The target is a DUF3060 domain-containing protein from Mycobacteriaceae. The site is a patch of β-strands and adjoining loops, and the binder is an antibody Fv made of VH and VL chains.

Target sequence: MPPGSTFSVSGTHKQVAVYCDECSVNVSGVSNTVEILGNCDTLTVSGVENAVTVDTAVKIGVSGFDNRVTYHSGEPDVSKSGNNNTVQQG

Starting design: VH: QVQLVQSGAEVKKPGASVKVSCKAFGYTFTSHVIHWVRQAPGQGLEWVGWIYPRNGETNYAQKFQGRVTMTRDTSISTAYMELSRLRSDDTAVYYCARLDSLLGGKDIWGQGTMVTVSS VL: DIQMTQSPSSVSASVGDRVTIACRASESIGLSLNWYQQRPGKAPQLLIYAALRLQSGVPSRFSGSGSGTDFTLTINSLQPEDFATYYCQQSFGGGYTFGGGTKLEIK

Predicted structure:
């Protein structure tokens, strides 16, 4: 995904992988598994029980319920709301 | 040990129904989608659909809409696939599988169930 | 449903050869593509996930490449145990569709 572009995942039980070069990624829906390779600008996760992994991100926003976000490195600006959401380095 | 164990081979006549079971061992049954994939003799893999055991939600390939029903019994960690109005071209090995490949997950396949539809 | 088209449908090659198998998706799926190996009489086994990544225990002579709609599985230095049928499979859509398969026969 080129710089400035947006990639979106919605629906249910998808297994999605994408390469991101300063792109934005939106994950919504239910129980989606998303792996983002490369450096994301803005990662937004909402919905229920989504699992998202990213190499690095500038901003990470998580809302909704039971979402899990893992970033591998960097110091993202993290916003968390909703219930039982996690954002962790792993 | 994580595994999926399927019911035994079935022989059916055209027009009948078949119900194949898939019992899960060694993991939390309600946390993973179960896929059904079939393979006719000498042919390729064909995705039939999936069921999410936690809530029973299903998604079926368009080809099977109206003929397939997937269910589960969470008390015995078992998923089921029922195919109705059988025809000879439904003869195949039917696999159940856990296909959570992202995040390093391992695919888990049942041993397969041969369903033969013949006159 | 997203359609997956594989080519060739079969290939005959010698031990030590380099083999390339192609897969095309009917719409962009990012990197959401898996490759499976199926030996005769056995269930399929995952080889490559996320288009590029080797599953644990898979020999390094296997590699995957591509993104979007066009993907390639490459086997370097073909071995006798690589006699099998190979399938691509997408996980981007609501359903998980497979390619038609490529049968690899050892000369």
């Amino acid at each position: 995904m080129p710089p400035g572009s947006t990639f979106s995942v919605s629906g249910t039980h998808k297994q999605v992988a994408v390469y991101c070069d300063e792109c934005s990624v939106n994950v919504s829906g239910v129980s989606n598994t998303v792996e983002i390779l490369g450096n994301c600008d803005t990662l937004t996760v909402s919905g229920v029980e989504n699992a998202v992994t990213v190499d690095t991100a500038v901003k990470i926003g998580v809302s909704g319920f039971d979402n899990r976000v893992t970033y591998h490195s960097g110091e993202p600006d993290v916003s968390k709301s909703g219930n039982n959401n996690t954002v962790q380095q792993g | 040990q994580v595994q999926l164990v399927q019911s035994g081979a079935e022989v059916k006549k055209p027009g009948a129904s078949v119900k194949v079971s898939c019992k899960a061992f060694g993991y939390t049954f309600t946390s993973h989608v179960i896929h059904w994939v079939r393979q006719a003799p000498g042919q390729g893999l064909e995705w039939v659909g999936w069921i999410y055991p936690r809530n029973g939600e299903t998604n079926y390939a368009q080809k099977f809409q109206g003929r397939v029903t997937m269910t589960r019994d969470t008390s015995i960690s078992t998923a089921y696939m029922e195919l109705s109005r059988l025809r000879s071209d439904d003869t195949a090995v039917y696999y159940c599988a856990r296909l959570d490949s992202l995040l390093g997950g391992k695919d888990i396949w049942g041993q397969g169930t041969m369903v033969t539809v013949s006159s | 449903d997203i359609q997956m088209t594989q080519s060739p449908s079969s290939v005959s090659a010698s031990v030590g050869d380099r083999v390339t198998i192609a897969c095309r998706a009917s719409e962009s799926i990012g990197l959401s593509l898996n490759w499976y190996q199926q030996r005769p009489g056995k269930a399929p086994q995952l080889l490559i996930y996320a288009a590029l990544r080797l599953q644990s225990g898979v020999p390094s002579r296997f590699s995957g490449s591509g993104s979007g709609t066009d993907f390639t599985l490459t086997i370097n230095s073909l071995q006798p145990e690589d006699f099998a049928t190979y399938y691509c499979q997408q996980s981007f859509g609501g359903g998980y569709t497979f390619g038609g398969g490529t049968k690899l026969e050892i000369k």

Numbering runs sequentially along each chain rather than following an antibody scheme. Binder residues are marked VH or VL, and unmarked residues belong to the target. No experimental data stand behind these structures or outcomes; all are predictions.

Initially, VH meets the target's loop residues H13 and E49, VL lies along the strand around A17, and both chains contact Q15. Each trial mutates the best design so far, called the baseline.

Trial 1 changes VH E to R at position 57 and S to G at position 101. The glutamate grazes T12 and H13, while the serine makes a backbone hydrogen bond to Q15. The pair is predicted to be deleterious. The arginine finds no lasting partner and the glycine loses the bond, perhaps because it loosens the loop.

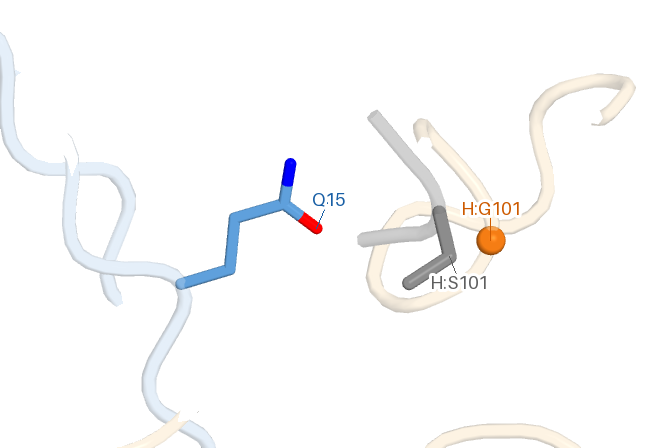
VH S to G at position 101 is shown beside Q15, with the old side chain in gray, the new in orange and the target in blue. In every panel, a dashed line is a polar contact in that particular model; the text counts only contacts that most of the models share.

Trial 2 combines VH L to Y at position 99 with VL A to N at position 50. The leucine lightly touches Q15, and the alanine brushes A17 and E35. These mutations are predicted to destabilize the complex severely. No reliable pose emerges, so crowding by the larger side chains is only a possible explanation.

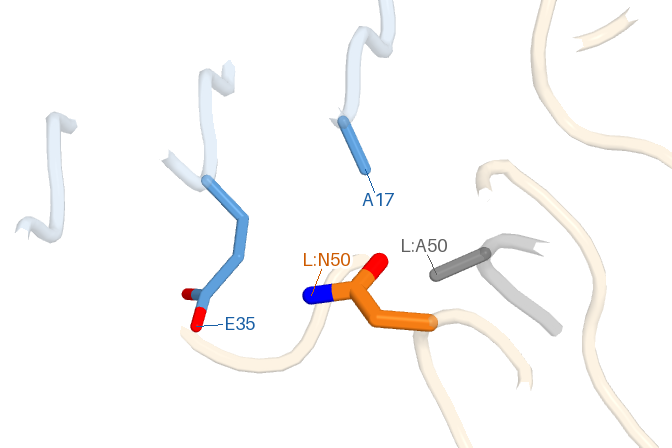
VL A to N at position 50 is shown with target A17 and E35.

Trial 3 makes three VL mutations: Y to D at framework position 49, S to G at position 91 and G to V at position 94. The tyrosine skims E35 and the glycine K14, whereas the serine hydrogen-bonds to the backbone of Q15. The set is expected to reduce affinity sharply. The binder cannot be placed with confidence, although repulsion from E35 or a disturbed CDR-L3 loop could be responsible.

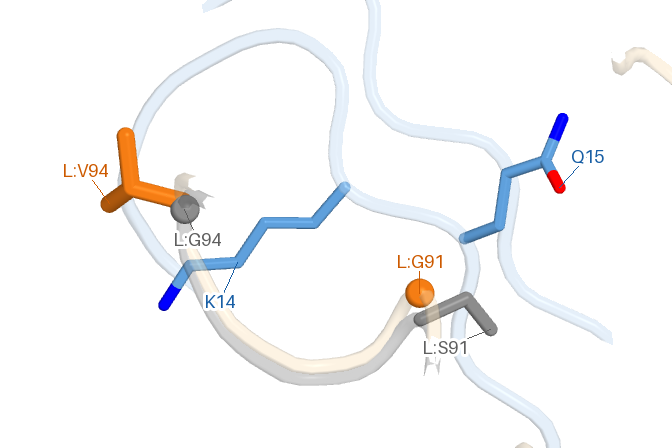
VL S to G at position 91 and G to V at position 94 appear with target K14 and Q15.

Trial 4 changes VL S to L at position 32 and S to H at position 91. These serines hydrogen-bond to the target backbone at A17 and Q15, respectively. The result is predicted to be strongly deleterious. The pose is again uncertain; bulky side chains may fit poorly so close to the strand.

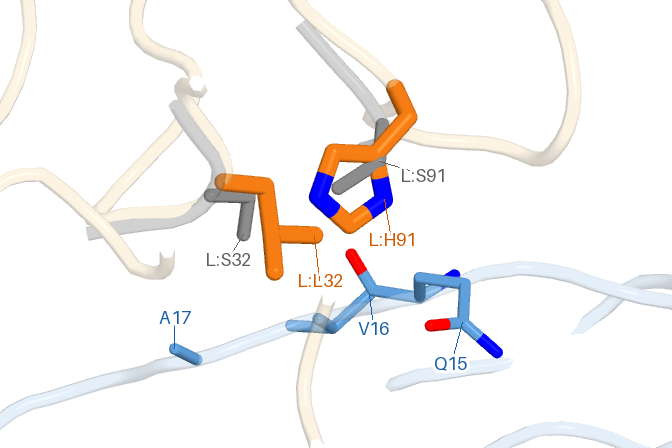
VL S to L at position 32 and S to H at position 91 are overlaid on the baseline pose beside target Q15, V16 and A17.

Trial 5 changes VH S to I at position 101 and L to D at position 102. Both original residues make backbone hydrogen bonds to Q15, and the leucine rests against Q15, V16 and T33. This pair is expected to hurt badly. There is no dependable structure to inspect, but burying a charge in place of leucine would probably be costly.

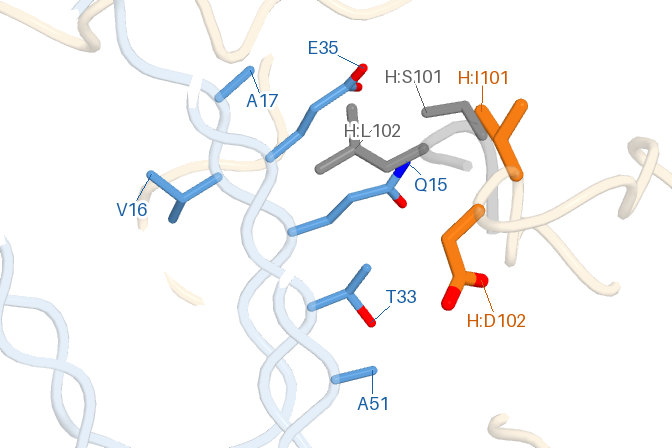
VH S to I at position 101 and L to D at position 102 appear with target residues including Q15, V16 and T33.

Trial 6 pairs VH L to F at position 103 with VL S to T at position 91. The leucine contacts T33 and T53, and the serine bonds to the Q15 backbone. The mutations are predicted to stabilize the complex, and both enter the baseline. Phenylalanine additionally reaches V34 and E35, threonine preserves the serine's bonds, and VH S101 gains a hydrogen bond to Q15. Broader coverage of the strands may contribute, though neither mutation is tested alone.

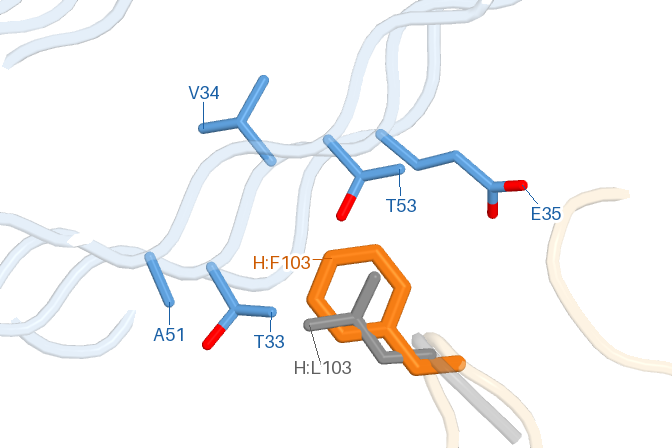
VH L to F at position 103 is shown with target T33, V34, E35, A51 and T53.

Trial 7 introduces VH V to D at position 33 and VL G to Y at position 30. The valine lies against H13, while the glycine hardly reaches A17. Together the mutations are expected to enhance affinity, and both are carried forward. Aspartate adds a hydrogen bond to H13, and tyrosine covers F7 and V18. A polar partner for histidine and a ring on a hydrophobic patch plausibly outweigh the losses elsewhere, which include bonds from VH L102 and VL Y96 to Q15.

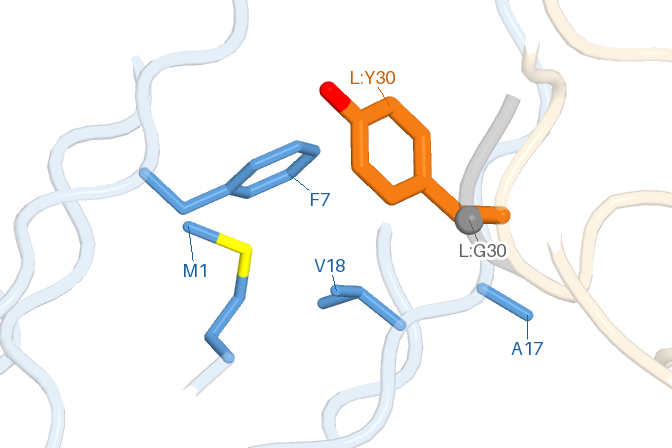
VL G to Y at position 30 is shown with target M1, F7, A17 and V18.

Trial 8 changes VL Y to W at position 30 and L to F at position 31. The tyrosine contacts F7 and V18; the leucine pairs its backbone with A17 and touches V18, Y19 and L37. The combination is expected to hurt. Those contacts persist and tryptophan also reaches V16, so the contacts do not explain the decline.

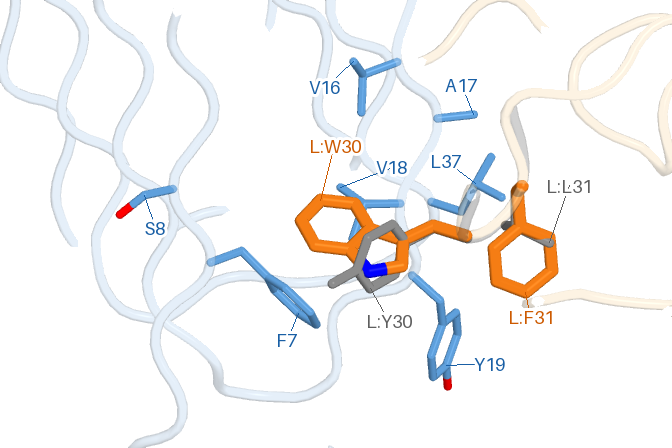
VL Y to W at position 30 and L to F at position 31 appear with target residues including F7, V18, Y19 and L37.

Trial 9 combines VH Y to D at position 52 with VL S to N at position 32. The tyrosine leans on H13 and hydrogen-bonds to E49, and the serine bonds to the A17 backbone. The variant is predicted to be highly deleterious. Aspartate bonds to H13 but gives up E49, which it may repel. Asparagine keeps the A17 bond and adds packing, while the hydrogen bonds around Q15 rearrange, with VH L99 and VH S101 losing theirs.

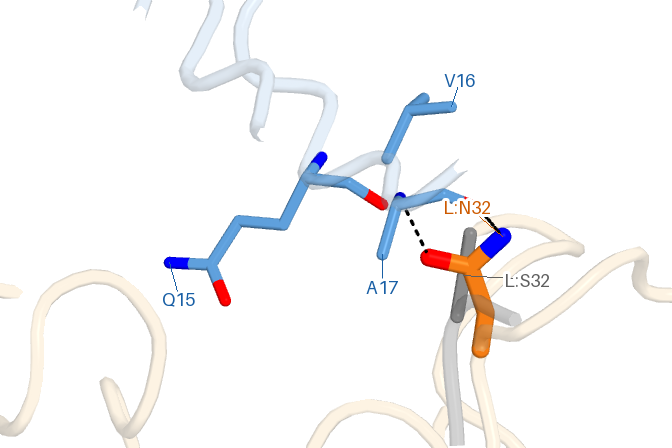
VL S to N at position 32 is shown with target Q15, V16 and A17.

Trial 10 makes VH Y to T at position 52 and VL Y to H at position 96. The first tyrosine spans H13 and E49; the second bonds to the H13 backbone and touches Q15. The pair is predicted to destabilize the complex greatly. Histidine retains its predecessor's contacts. Threonine bonds to H13 but loses the ring's packing and the E49 bond, and VH D33 no longer bonds to H13. With trial 9, this suggests that VH Y52 is valuable as a bridge between two target loops.

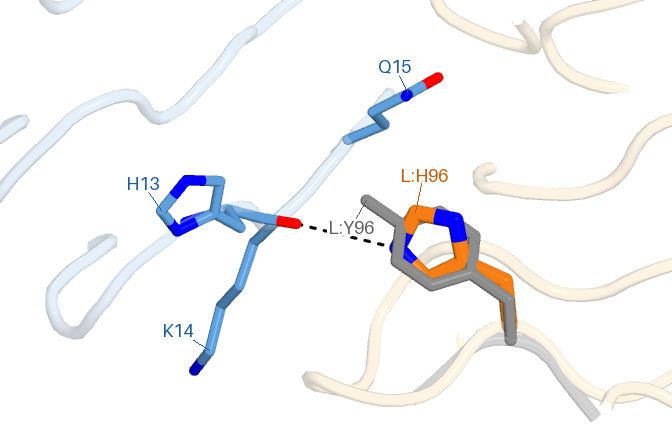
VL Y to H at position 96 is shown with target H13, K14 and Q15.

Trial 11 changes VL A to H at position 50 and G to A at position 93. The original alanine grazes A17 and E35, and the glycine grazes K14. These mutations are expected to reduce affinity. Histidine packs against A17 and hydrogen-bonds to E35, but VL A93 makes no stable contact, and VH L102 loses its hold on Q15, V16 and V34. The larger residue may gain its contacts at a neighbor's expense.

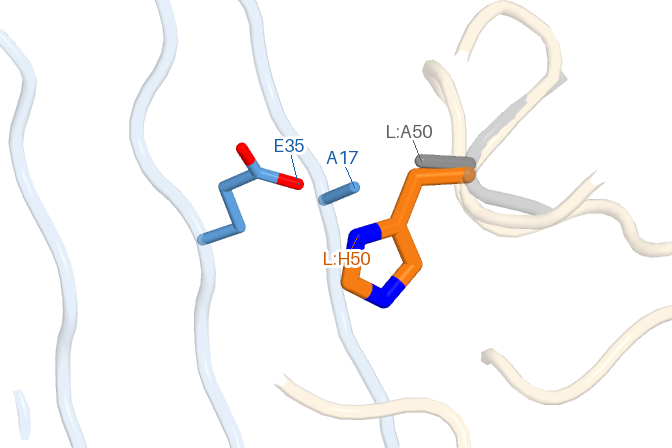
VL A to H at position 50 is shown with target A17 and E35.

Trial 12 brings together VH R to K at position 54, VH S to T at position 101 and VL G to D at position 93. The arginine forms a salt bridge with E49, the serine bonds to Q15, and the glycine brushes K14. The set is predicted to be beneficial and becomes the baseline. Each replacement keeps the same contacts, while VH F103 gains a backbone hydrogen bond to E35. Branched threonine might steady CDR-H3, but the three contributions cannot be separated.

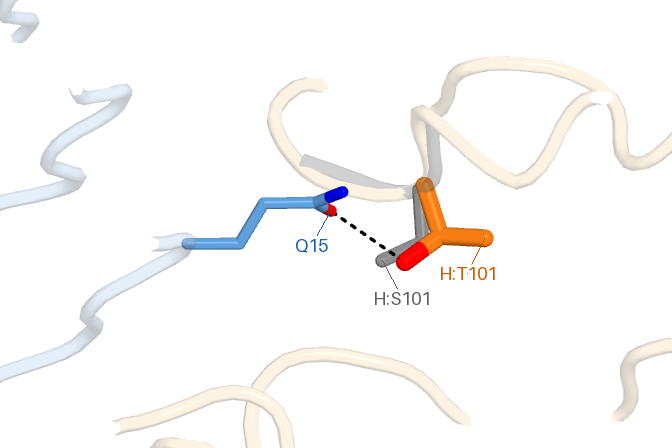
VH S to T at position 101 is shown with target Q15.

Trial 13 makes VH D to H at position 33, VL Y to V at position 30 and VL G to I at position 94. The aspartate bonds to H13, the tyrosine now covers M1, F7 and V18, and the glycine skims T12 through K14. The trio is expected to hurt considerably. Histidine still bonds to H13, but valine misses M1, isoleucine only grazes T12, and VH T101 loses a Q15 bond as others form nearby. Reduced coverage or strain from replacing a loop glycine could be at fault.

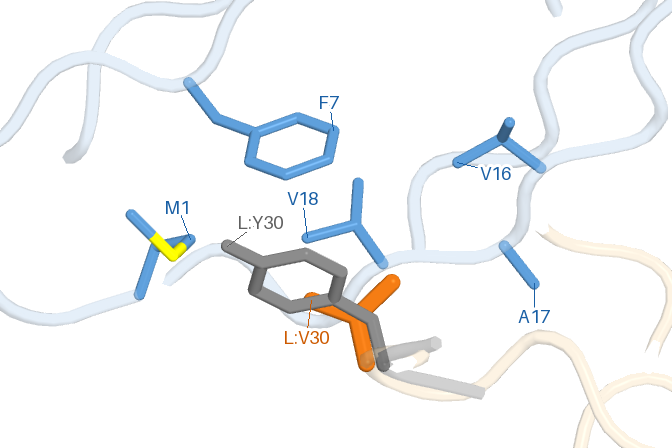
VL Y to V at position 30 appears with target residues including M1, F7 and V18.

Trial 14 restores two starting residues in VL, with Y to G at position 30 and T to S at position 91. The tyrosine lies on M1, F7 and V18, and the threonine bonds to the Q15 backbone. The reversion is predicted to destabilize the complex. Serine keeps the Q15 bonds, whereas glycine abandons the hydrophobic patch. The missing ring is the likelier cause, even though VL F92 regains contact with F7.

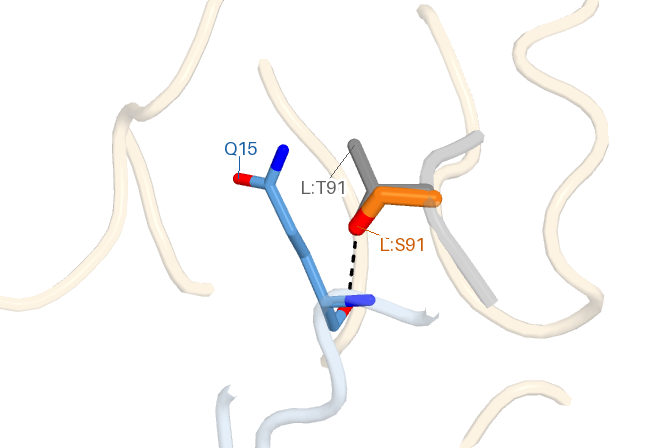
VL T to S at position 91 is shown with target Q15.

Trial 15 pairs VH F to L at position 103 with VL Y to F at position 30. The original phenylalanine covers T33 through E35 and A51 through T53, and the tyrosine covers M1, F7 and V18. The pair is predicted to be neutral, so the baseline stands. VL F30 keeps the same contacts, suggesting that the hydroxyl is dispensable. Leucine covers less and loses the backbone bond to E35, perhaps offset by a restored bond from VH L102 to Q15.

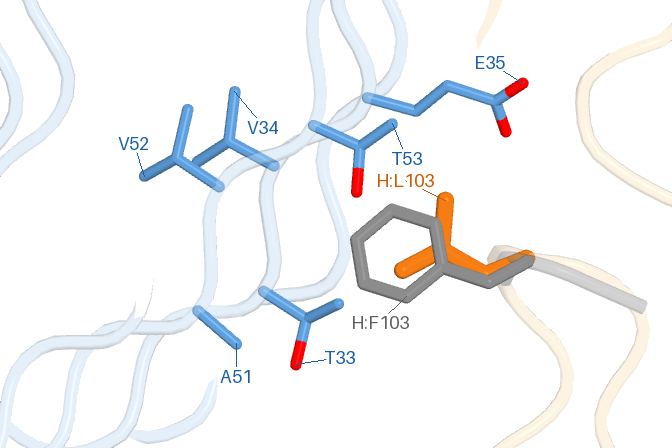
VH F to L at position 103 appears with target T33 through E35 and A51 through T53.

The best design is the one from trial 12. It carries VH D33, K54, T101 and F103 with VL Y30, T91 and D93, a combination expected to enhance affinity greatly over the start.

Final design: VH: QVQLVQSGAEVKKPGASVKVSCKAFGYTFTSHDIHWVRQAPGQGLEWVGWIYPKNGETNYAQKFQGRVTMTRDTSISTAYMELSRLRSDDTAVYYCARLDTLFGGKDIWGQGTMVTVSS VL: DIQMTQSPSSVSASVGDRVTIACRASESIYLSLNWYQQRPGKAPQLLIYAALRLQSGVPSRFSGSGSGTDFTLTINSLQPEDFATYYCQQTFDGGYTFGGGTKLEIK

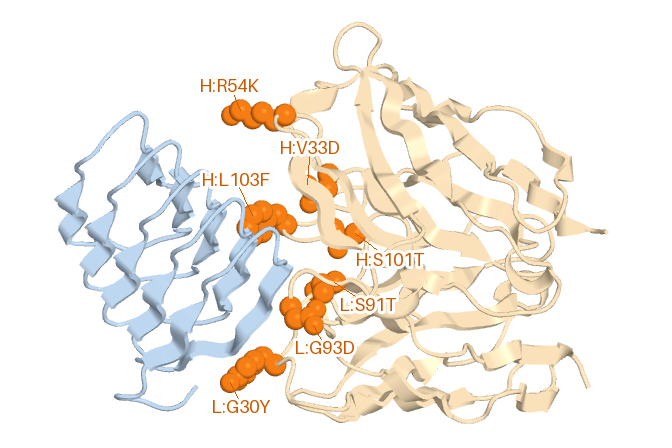
The final complex is shown with the target in pale blue, the binder in pale orange and the side chains that differ from the start as orange spheres.

Against this target, the predictions favor a binder that hydrogen-bonds along the strand from Q15 to A17. VL L31 pairs with its backbone, supported by small hydroxyl-bearing residues at VL 32, VL 91 and VH 101. Hydrophobic packing flanks these bonds: tyrosine or phenylalanine at VL 30 over F7 and V18, leucine at VH 102, and phenylalanine or perhaps leucine at VH 103 over T33 and T53. In the favored arrangement, VH D33, VH W50 and VH Y52 surround H13, while positive side chains at VH 54 and VL 53 meet E49 and E35.

Because the mutations come in groups, the cautions about single positions are inferences. The predictions disfavor enlarging VL 32, VL 50 or VL 94, straying from serine or threonine at VL 91 and VH 101, placing an acid at VH 102, and removing the ring at VH 52 or VL 30.